Mutations in a minibinder against an FHA domain-containing protein

The target was an FHA domain-containing protein from Eubacteriales, possibly a single domain of the full protein.

Target sequence: MIIGKAGQGQRPDVDLSDCAYSSFVDFQHAILNFCLDQWYVEDAESHNGVKVEKAEDGECYKVIHHPCRVSAGDILHIANTRLLLT

Starting minibinder, 67 residues: QNPSSSSYYVLMIARVGGRYYASLIPAKSKEMAKEIREKYKDELAKMSPEEAVKRRKELAEIYRAQQ

Computed backbone of the complex, before any changes:
């Protein structure tokens, strides 16, 4: 699943085109994958970055060069847009 | 009406027939996002995957209209 905004002949699976900060979101900003019963988020070479705010401790972790495991209750930071995972 | 006031969304993901569907429910704050998640998670978990996709789209529209 691709997280980003619509444009250039492509539409992402999670479309942030209508969000308040869509100008900071790349067309293909992050990748959300399901593997071995776990969700993982990857940074797709975004300009403004990806972070994960973990529900268990409230800490934010930059997603750089490797997938980050995510679970229900975690918050994905797609640039300045916050996505609460369910 | 006020898109700059909504930087939080509840991301709901459903799997139907091997495909993933995403719905975004806008929330004015982190706390509102958590309330929405807790309010609907049990209801949606009891639905068939097809019913849950329809319900999530409905919820996204309801909350979008409250902006």

The site centred on the target strand from Thr81 to Leu85 and the terminal Thr86. It also took in the loop from Asp13 to Tyr21 and strand residues including Met1, Phe34, Trp39, Glu53 and Ile75. In the starting design, binder strand 1 paired with the target through backbone hydrogen bonds from Tyr9 and Leu11. Binder strand 2 lay against target Met1, Val14, Leu16 and Trp39, and helix 1 covered target Leu84.

All structures and binding outcomes were computed rather than measured. Each trial was built on, and compared with, the best design so far, called the parent.

Trial 1. S4K+V10F+A22L+R37L was predicted to be strongly unfavorable for binding. In the parent, Ala22 on strand 2 rested on target Val14, and Arg37 on helix 1 lay against target Ala72, Leu84 and Thr86. Binder Ser4, in the N-terminal loop, and Val10, on strand 1, only grazed the target. The variant could not be placed reliably, so there were no new contacts to read. Larger side chains at positions 10 and 22 may have crowded the interface, but no mutation could be singled out. The starting design remained the parent.

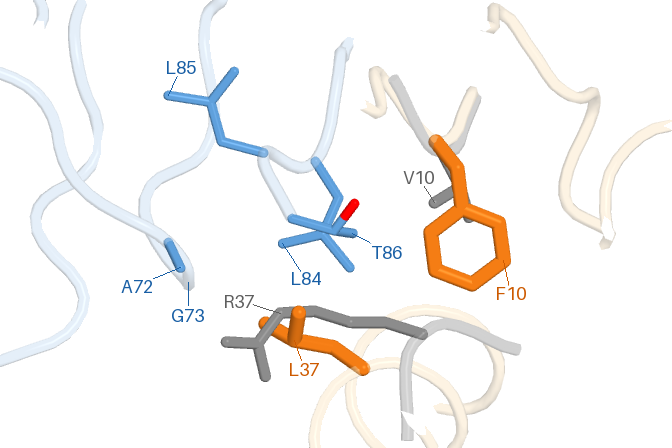
R37L and V10F near target Ala72, Leu84 and Thr86, with old side chains in gray, new ones in orange and target residues in blue. Throughout, dashed lines are the polar contacts of just the one model drawn; a bond that most other predictions lack is treated as absent in the text.

Trial 2. In the model, A22L+L24H appeared to leave the binder far worse at binding the target. On strand 2, Leu24 had covered target Val14 and Leu16, whereas histidine hydrogen-bonded to the backbone of target Asp15. Binder position 22 moved from target Val14 to Met1 and Asp13, and binder Ile13 lost target Met1. A polar bond was probably poor compensation for uncovering the hydrophobic side chains of this loop.

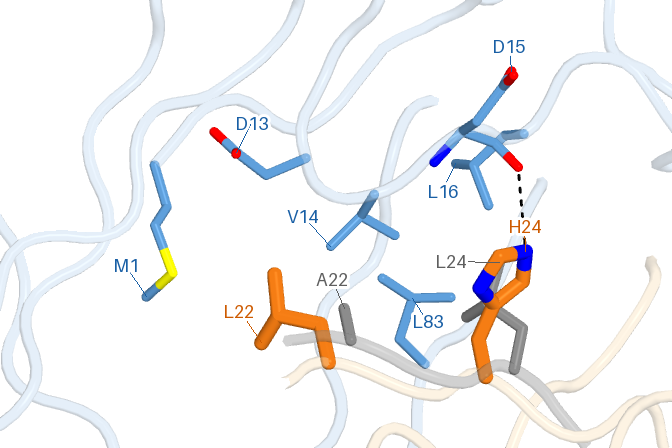
L24H and A22L beside target Met1, Asp13, Val14, Asp15 and Leu16.

Trial 3. The S4R+A33L variant was evaluated, and the computed verdict was detrimental. Loop position 4 stayed peripheral, brushing target Asp18 instead of Ala20 and Tyr21. On helix 1, Leu33 met target Leu84 as alanine had, but its neighbors changed partners. Binder Ile36 gained target Leu84, binder Lys30 lost Ile75, and binder Arg37 traded Thr86 for a hydrogen bond to the Gly73 backbone. The extra bulk may have nudged the helix into a less favorable position.

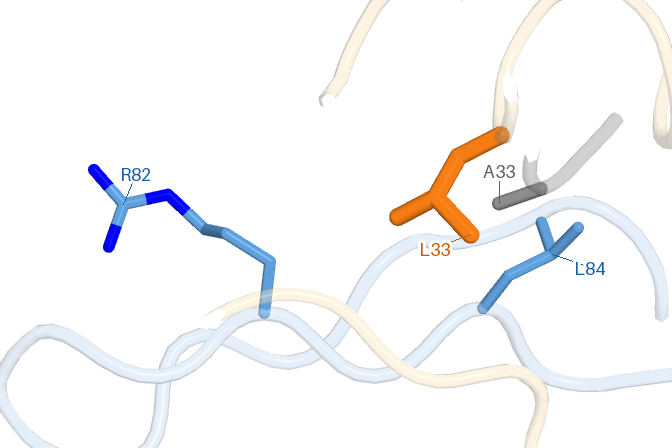
A33L with target Arg82 and Leu84.

Trial 4. With Y9E+Y20W+K34N+R37Q, predicted affinity stayed about where it was. Binder Glu9 kept the backbone bonds to target Arg82 and Leu84 and the packing against Cys19 and Leu83, but lost Thr81. The larger ring of Trp20, on strand 2, added target Phe34 to Met1 and Trp39. On helix 1, position 34 still only skimmed target Leu84, and the shorter Gln37 retained only target Thr86. Gains and losses may have cancelled, and the parent was kept.

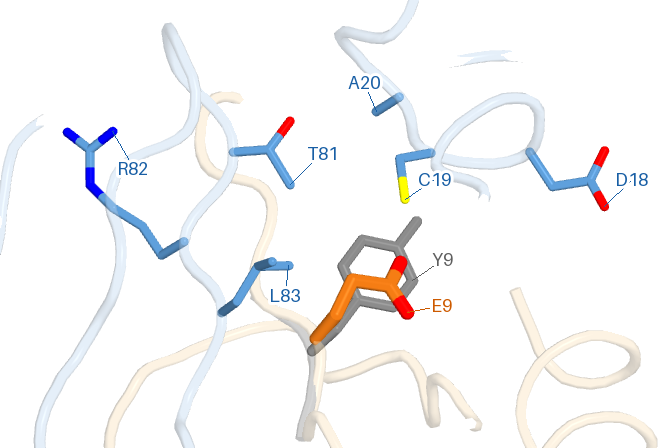
Y9E among target Cys19, Thr81, Arg82 and Leu83.

Trial 5. The A33G+R37H variant was judged likely to bind about as well as the parent. Without its methyl group, binder position 33 nearly lost target Leu84, and His37 kept target Thr86 while releasing Ala72 and Leu84. Elsewhere, binder Tyr8 picked up Leu84 and binder Ser5 reached target Ala20. This part of the helix packing seemed replaceable, though the variant was not adopted.

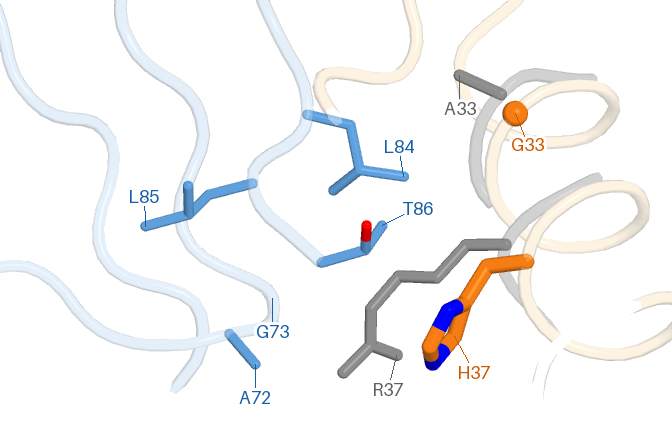
R37H and A33G near target Ala72, Leu84 and Thr86.

Trial 6. The Y9K+L24M+K30D+R37L mutant was expected to bind far less avidly than the parent. No dependable complex emerged. The mutations replaced the binder ring that lay on target Cys19, Thr81 and Leu83, the leucine on target Val14 and Leu16, and the arginine over target Leu84. K30D also put a negative charge where helix 1 had formed a salt bridge with target Glu53. Repulsion there was plausible but could not be separated from the other changes.

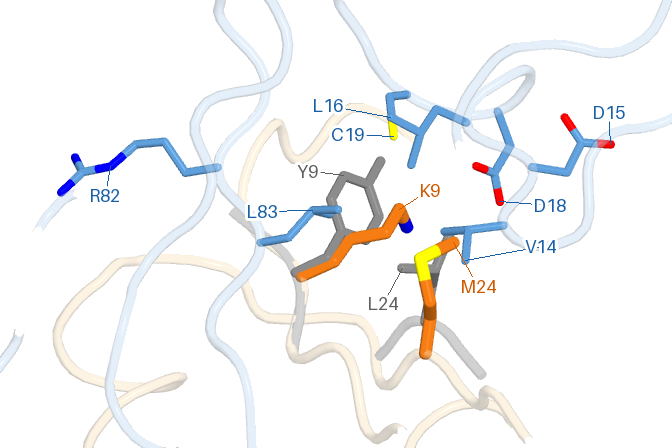
Y9K and L24M with target Val14, Leu16, Cys19 and Leu83.

Trial 7. The computed effect of P3K+S7M+Y8E+L11I was strongly unfavorable for binding. Binder Ser7 had touched target Tyr21 and made a backbone bond to Arg82, whereas Met7 lay against Ala20. Nearby in the binder loop, position 3 lost its faint contact. On strand 1, Glu8 added a salt bridge with target Arg82, and Ile11 kept all of leucine's partners. The lost loop anchor or a poorer fit of the β-branched isoleucine may have been responsible, and the new charge pair did not rescue the variant.

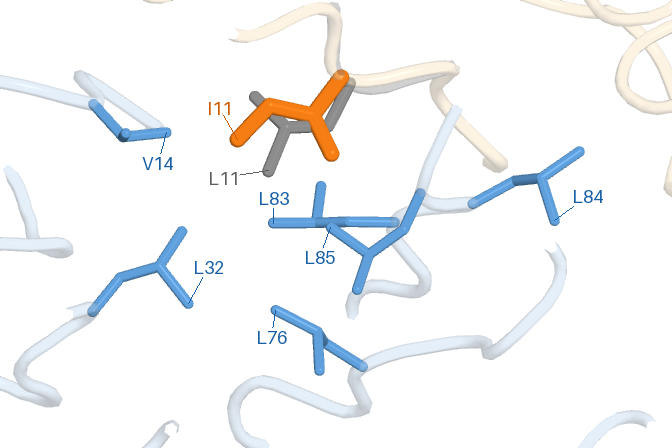
L11I among target Val14, Leu83, Leu84 and Leu85.

Trial 8. In the model, Y8W+R56K appeared to make the binder better at binding the target. Tyr8 on strand 1 had rested against target Arg82, and tryptophan kept that contact while extending to Ile75. A broad indole can lie along an arginine and still cover a neighboring aliphatic side chain. Position 56, on helix 2, made no lasting target contact before or after, so Trp8 was the likelier cause, though it was not tested alone. This variant became the parent.

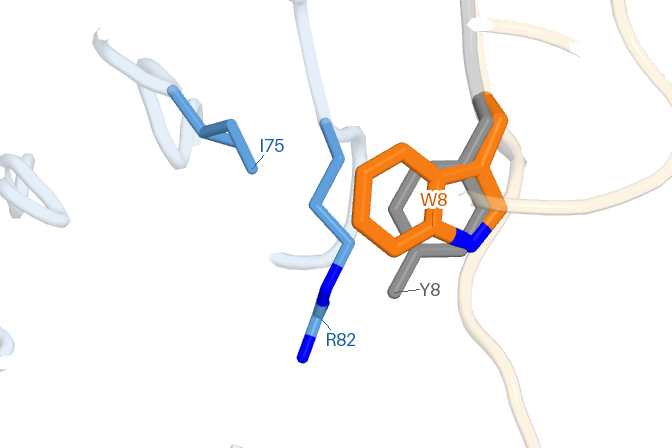
Y8W beside target Ile75 and Arg82.

Trial 9. For L11W+A22V, the predicted verdict was severely detrimental. Binder Leu11 had sat among target Val14, Leu83 and Leu85. Tryptophan kept the strand pairing and reached target Ile3, Leu32 and Leu76, but lost Val14 and an additional hydrogen bond to Thr86. Binder Val22 pressed against target Met1 and Val14 where alanine had made only light contact, while binder Leu24 came off Val14 and Leu16 and binder Ile13 came off Met1. The added bulk probably displaced the neighboring packing.

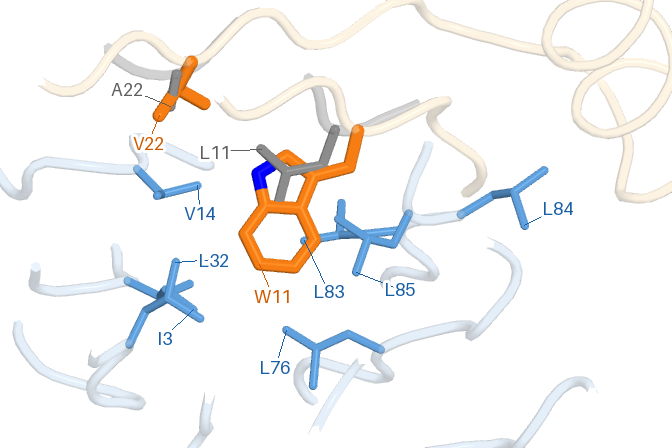
L11W and A22V with target Ile3, Val14, Leu32, Leu76, Leu83 and Leu85.

Trial 10. With S23V+R37E, modelled affinity rose. Glu37 on helix 1 lay against target Leu84 and Thr86 as arginine had, and position 23 on strand 2 stayed out of the interface. Binder Ile13 gained target Leu85, while binder Met12 lost Thr86. These contacts did not clearly explain the gain. Valine favors strands and may have steadied the binder's sheet, but the charge reversal could also have contributed. Both mutations were carried forward.

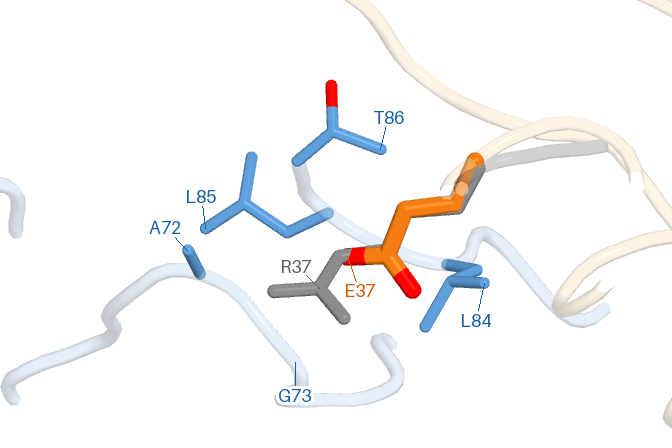
R37E near target Ala72, Leu84 and Thr86.

Trial 11. The S6M+L24A variant was predicted to bind far less avidly than the parent. Binder Met6 lost the backbone bond that serine had made to target Ala20 and only brushed Tyr21. Ala24 on strand 2 no longer reached target Leu16 and scarcely met Val14. New contacts, including binder Tyr9 on Leu16 and a salt bridge from binder Arg64 to target Asp18, did not compensate. As in trial 2, poorer coverage of the hydrophobic loop residues was a likely cost.

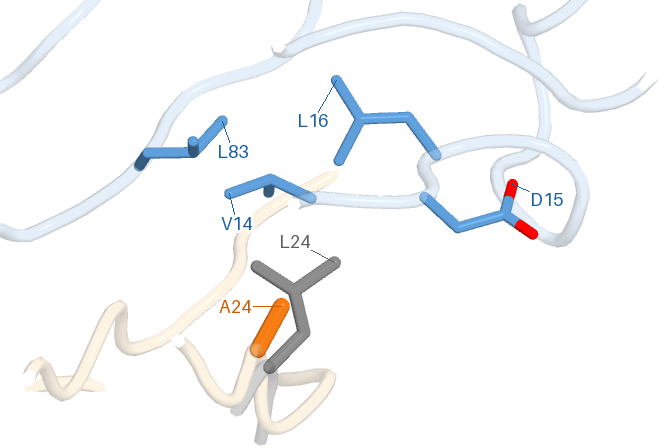
L24A beside target Val14, Asp15, Leu16 and Leu83.

Trial 12. The S7Y+V10F mutant was expected to bind much more weakly than the parent. Its position on the target was too uncertain to assign contacts. Aromatic rings had replaced binder Ser7, which anchored the loop at target Tyr21 and Arg82, and binder Val10, which skirted target Leu84 and Thr86. V10F had accompanied the same result in trial 1, suggesting little room there, although a large residue at position 7 was also suspect after trial 7.

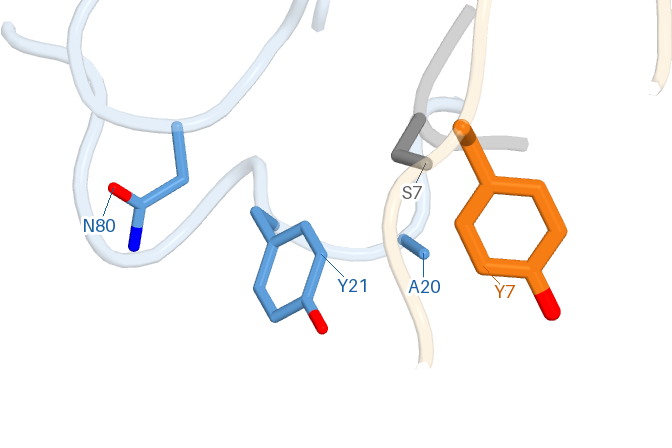
S7Y with target Ala20, Tyr21 and Asn80.

Trial 13. Y9R+L11E+K30Q+A33S had a strongly unfavorable predicted effect on binding. Again, no trustworthy bound arrangement was found. Charges replaced the strand 1 side chains that had flanked target Leu83, while helix 1 lost the lysine paired with target Glu53 and the alanine on target Leu84. Burying the Glu11 carboxylate among target Val14, Leu83 and Leu85 would probably be costly, but its share was not isolated.

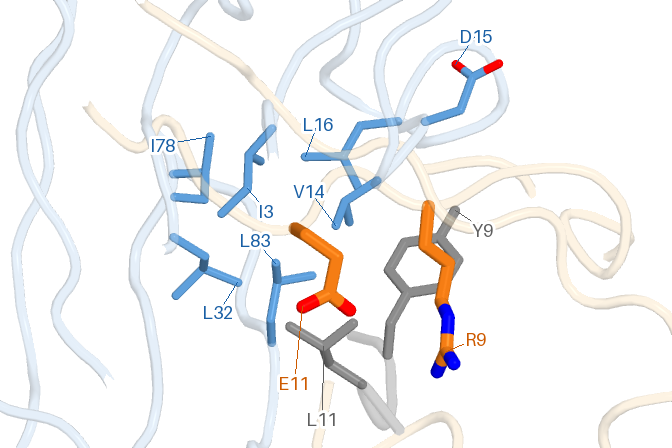
L11E and Y9R, with the variant laid onto the parent's pose, near target Ile3, Val14, Leu16, Leu32 and Leu83.

Trial 14. In the model, S5R+Y21Q+M32Q+K34R appeared to improve binding. Binder Ser5 had hardly reached the target loop, whereas Arg5 lay along Cys19 and Ala20. On helix 1, Arg34 turned a glancing contact with target Leu84 into packing and hydrogen-bonded to the target Gly73 backbone, although binder Lys30 lost Ile75. Binder Gln21 only grazed target Met1, and binder position 32 stayed clear. Arginine's long stem and polar tip plausibly suited these edges of the site, but the credit belonged to the set, which became the parent.

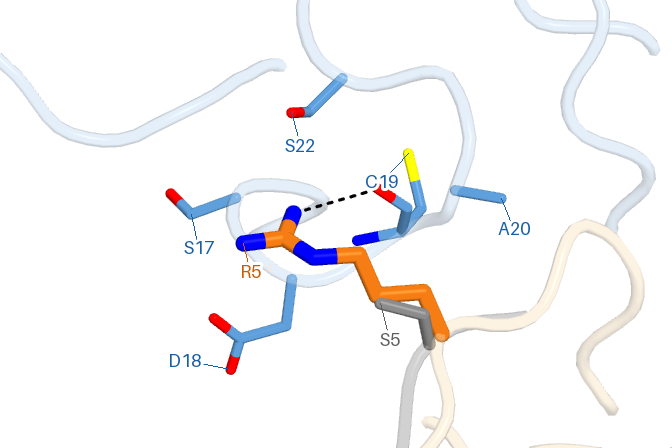
S5R beside target Ser17, Asp18, Cys19 and Ala20.

Trial 15. The S6T+S7A variant was evaluated, and the computed verdict was inconsequential. Binder position 6 exchanged its backbone bond with target Ala20 for packing against Arg82. Binder Ala7 kept target Tyr21 and the backbone bond to Arg82, adding another to Asn80. The serine hydroxyl thus seemed dispensable at position 7, where small size may have mattered more. The parent was retained.

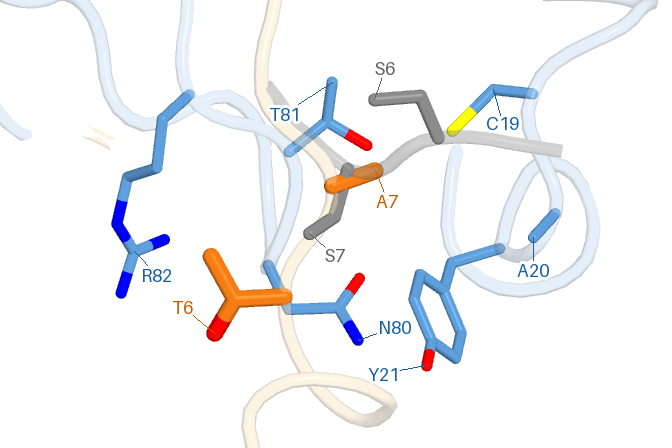
S7A and S6T among target Ala20, Tyr21, Asn80 and Arg82.

Trial 16. With A22I+L24P, predicted affinity fell. Pro24 gave up the hold of strand 2 on target Leu16 and no longer touched Val14. Binder Ile22 kept Val14 and added target Met1, but binder Leu11 lost Val14 and binder Ile13 lost Met1, as it had in trials 2 and 9. Binder Tyr9 gained Leu16. Proline, which lacks a backbone NH, may have distorted the strand while isoleucine crowded its neighbors. Neither mutation was kept.

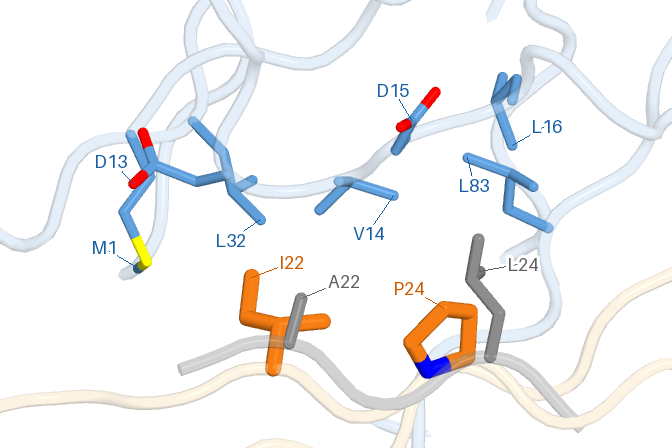
A22I and L24P near target Met1, Val14, Leu16 and Leu83.

The best design was the one from trial 14, carrying S5R+Y8W+Y21Q+S23V+M32Q+K34R+R37E+R56K relative to the start. It was predicted to bind far better than the starting design, and its interface was modelled with confidence.

Final sequence: QNPSRSSWYVLMIARVGGRYQAVLIPAKSKEQAREIEEKYKDELAKMSPEEAVKRKKELAEIYRAQQ

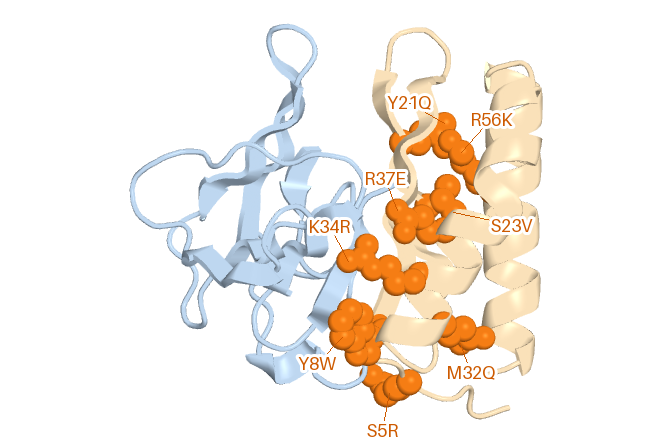
The whole final complex, with the target in pale blue, the binder in pale orange and the side chains that differ from the start as orange spheres.

Overall, the predictions favored a binder whose residues 7, 9 and 11 paired through the backbone with target Arg82, Leu84 and Thr86, supported by hydrophobic side chains of the original size. These were Leu11 against target Val14, Leu83 and Leu85, Leu24 over target Val14 and Leu16, and a small Ala22 alongside. Binder Ile13 and an aromatic residue at 20 covered target Met1 and Trp39. Binder Tyr9 lay on target Cys19 and Leu83, although glutamate was tolerated in one combination, and binder Lys30 paired with target Glu53.

The predicted gains came in variants that left this core in place and altered its rim, with tryptophan at 8 over target Ile75 and Arg82, and arginines at 5 and 34 reaching the target loop and the Gly73 backbone. Valine at 23 with glutamate at 37 also helped, and position 37 accepted several polar residues. The predictions disfavored variants that replaced binder Leu11, Leu24 or Lys30, put a positive charge at 9 or leucine at 37, or enlarged positions 7, 10, 22 or 33. Since mutations always came in groups, each of these preferences remained an inference.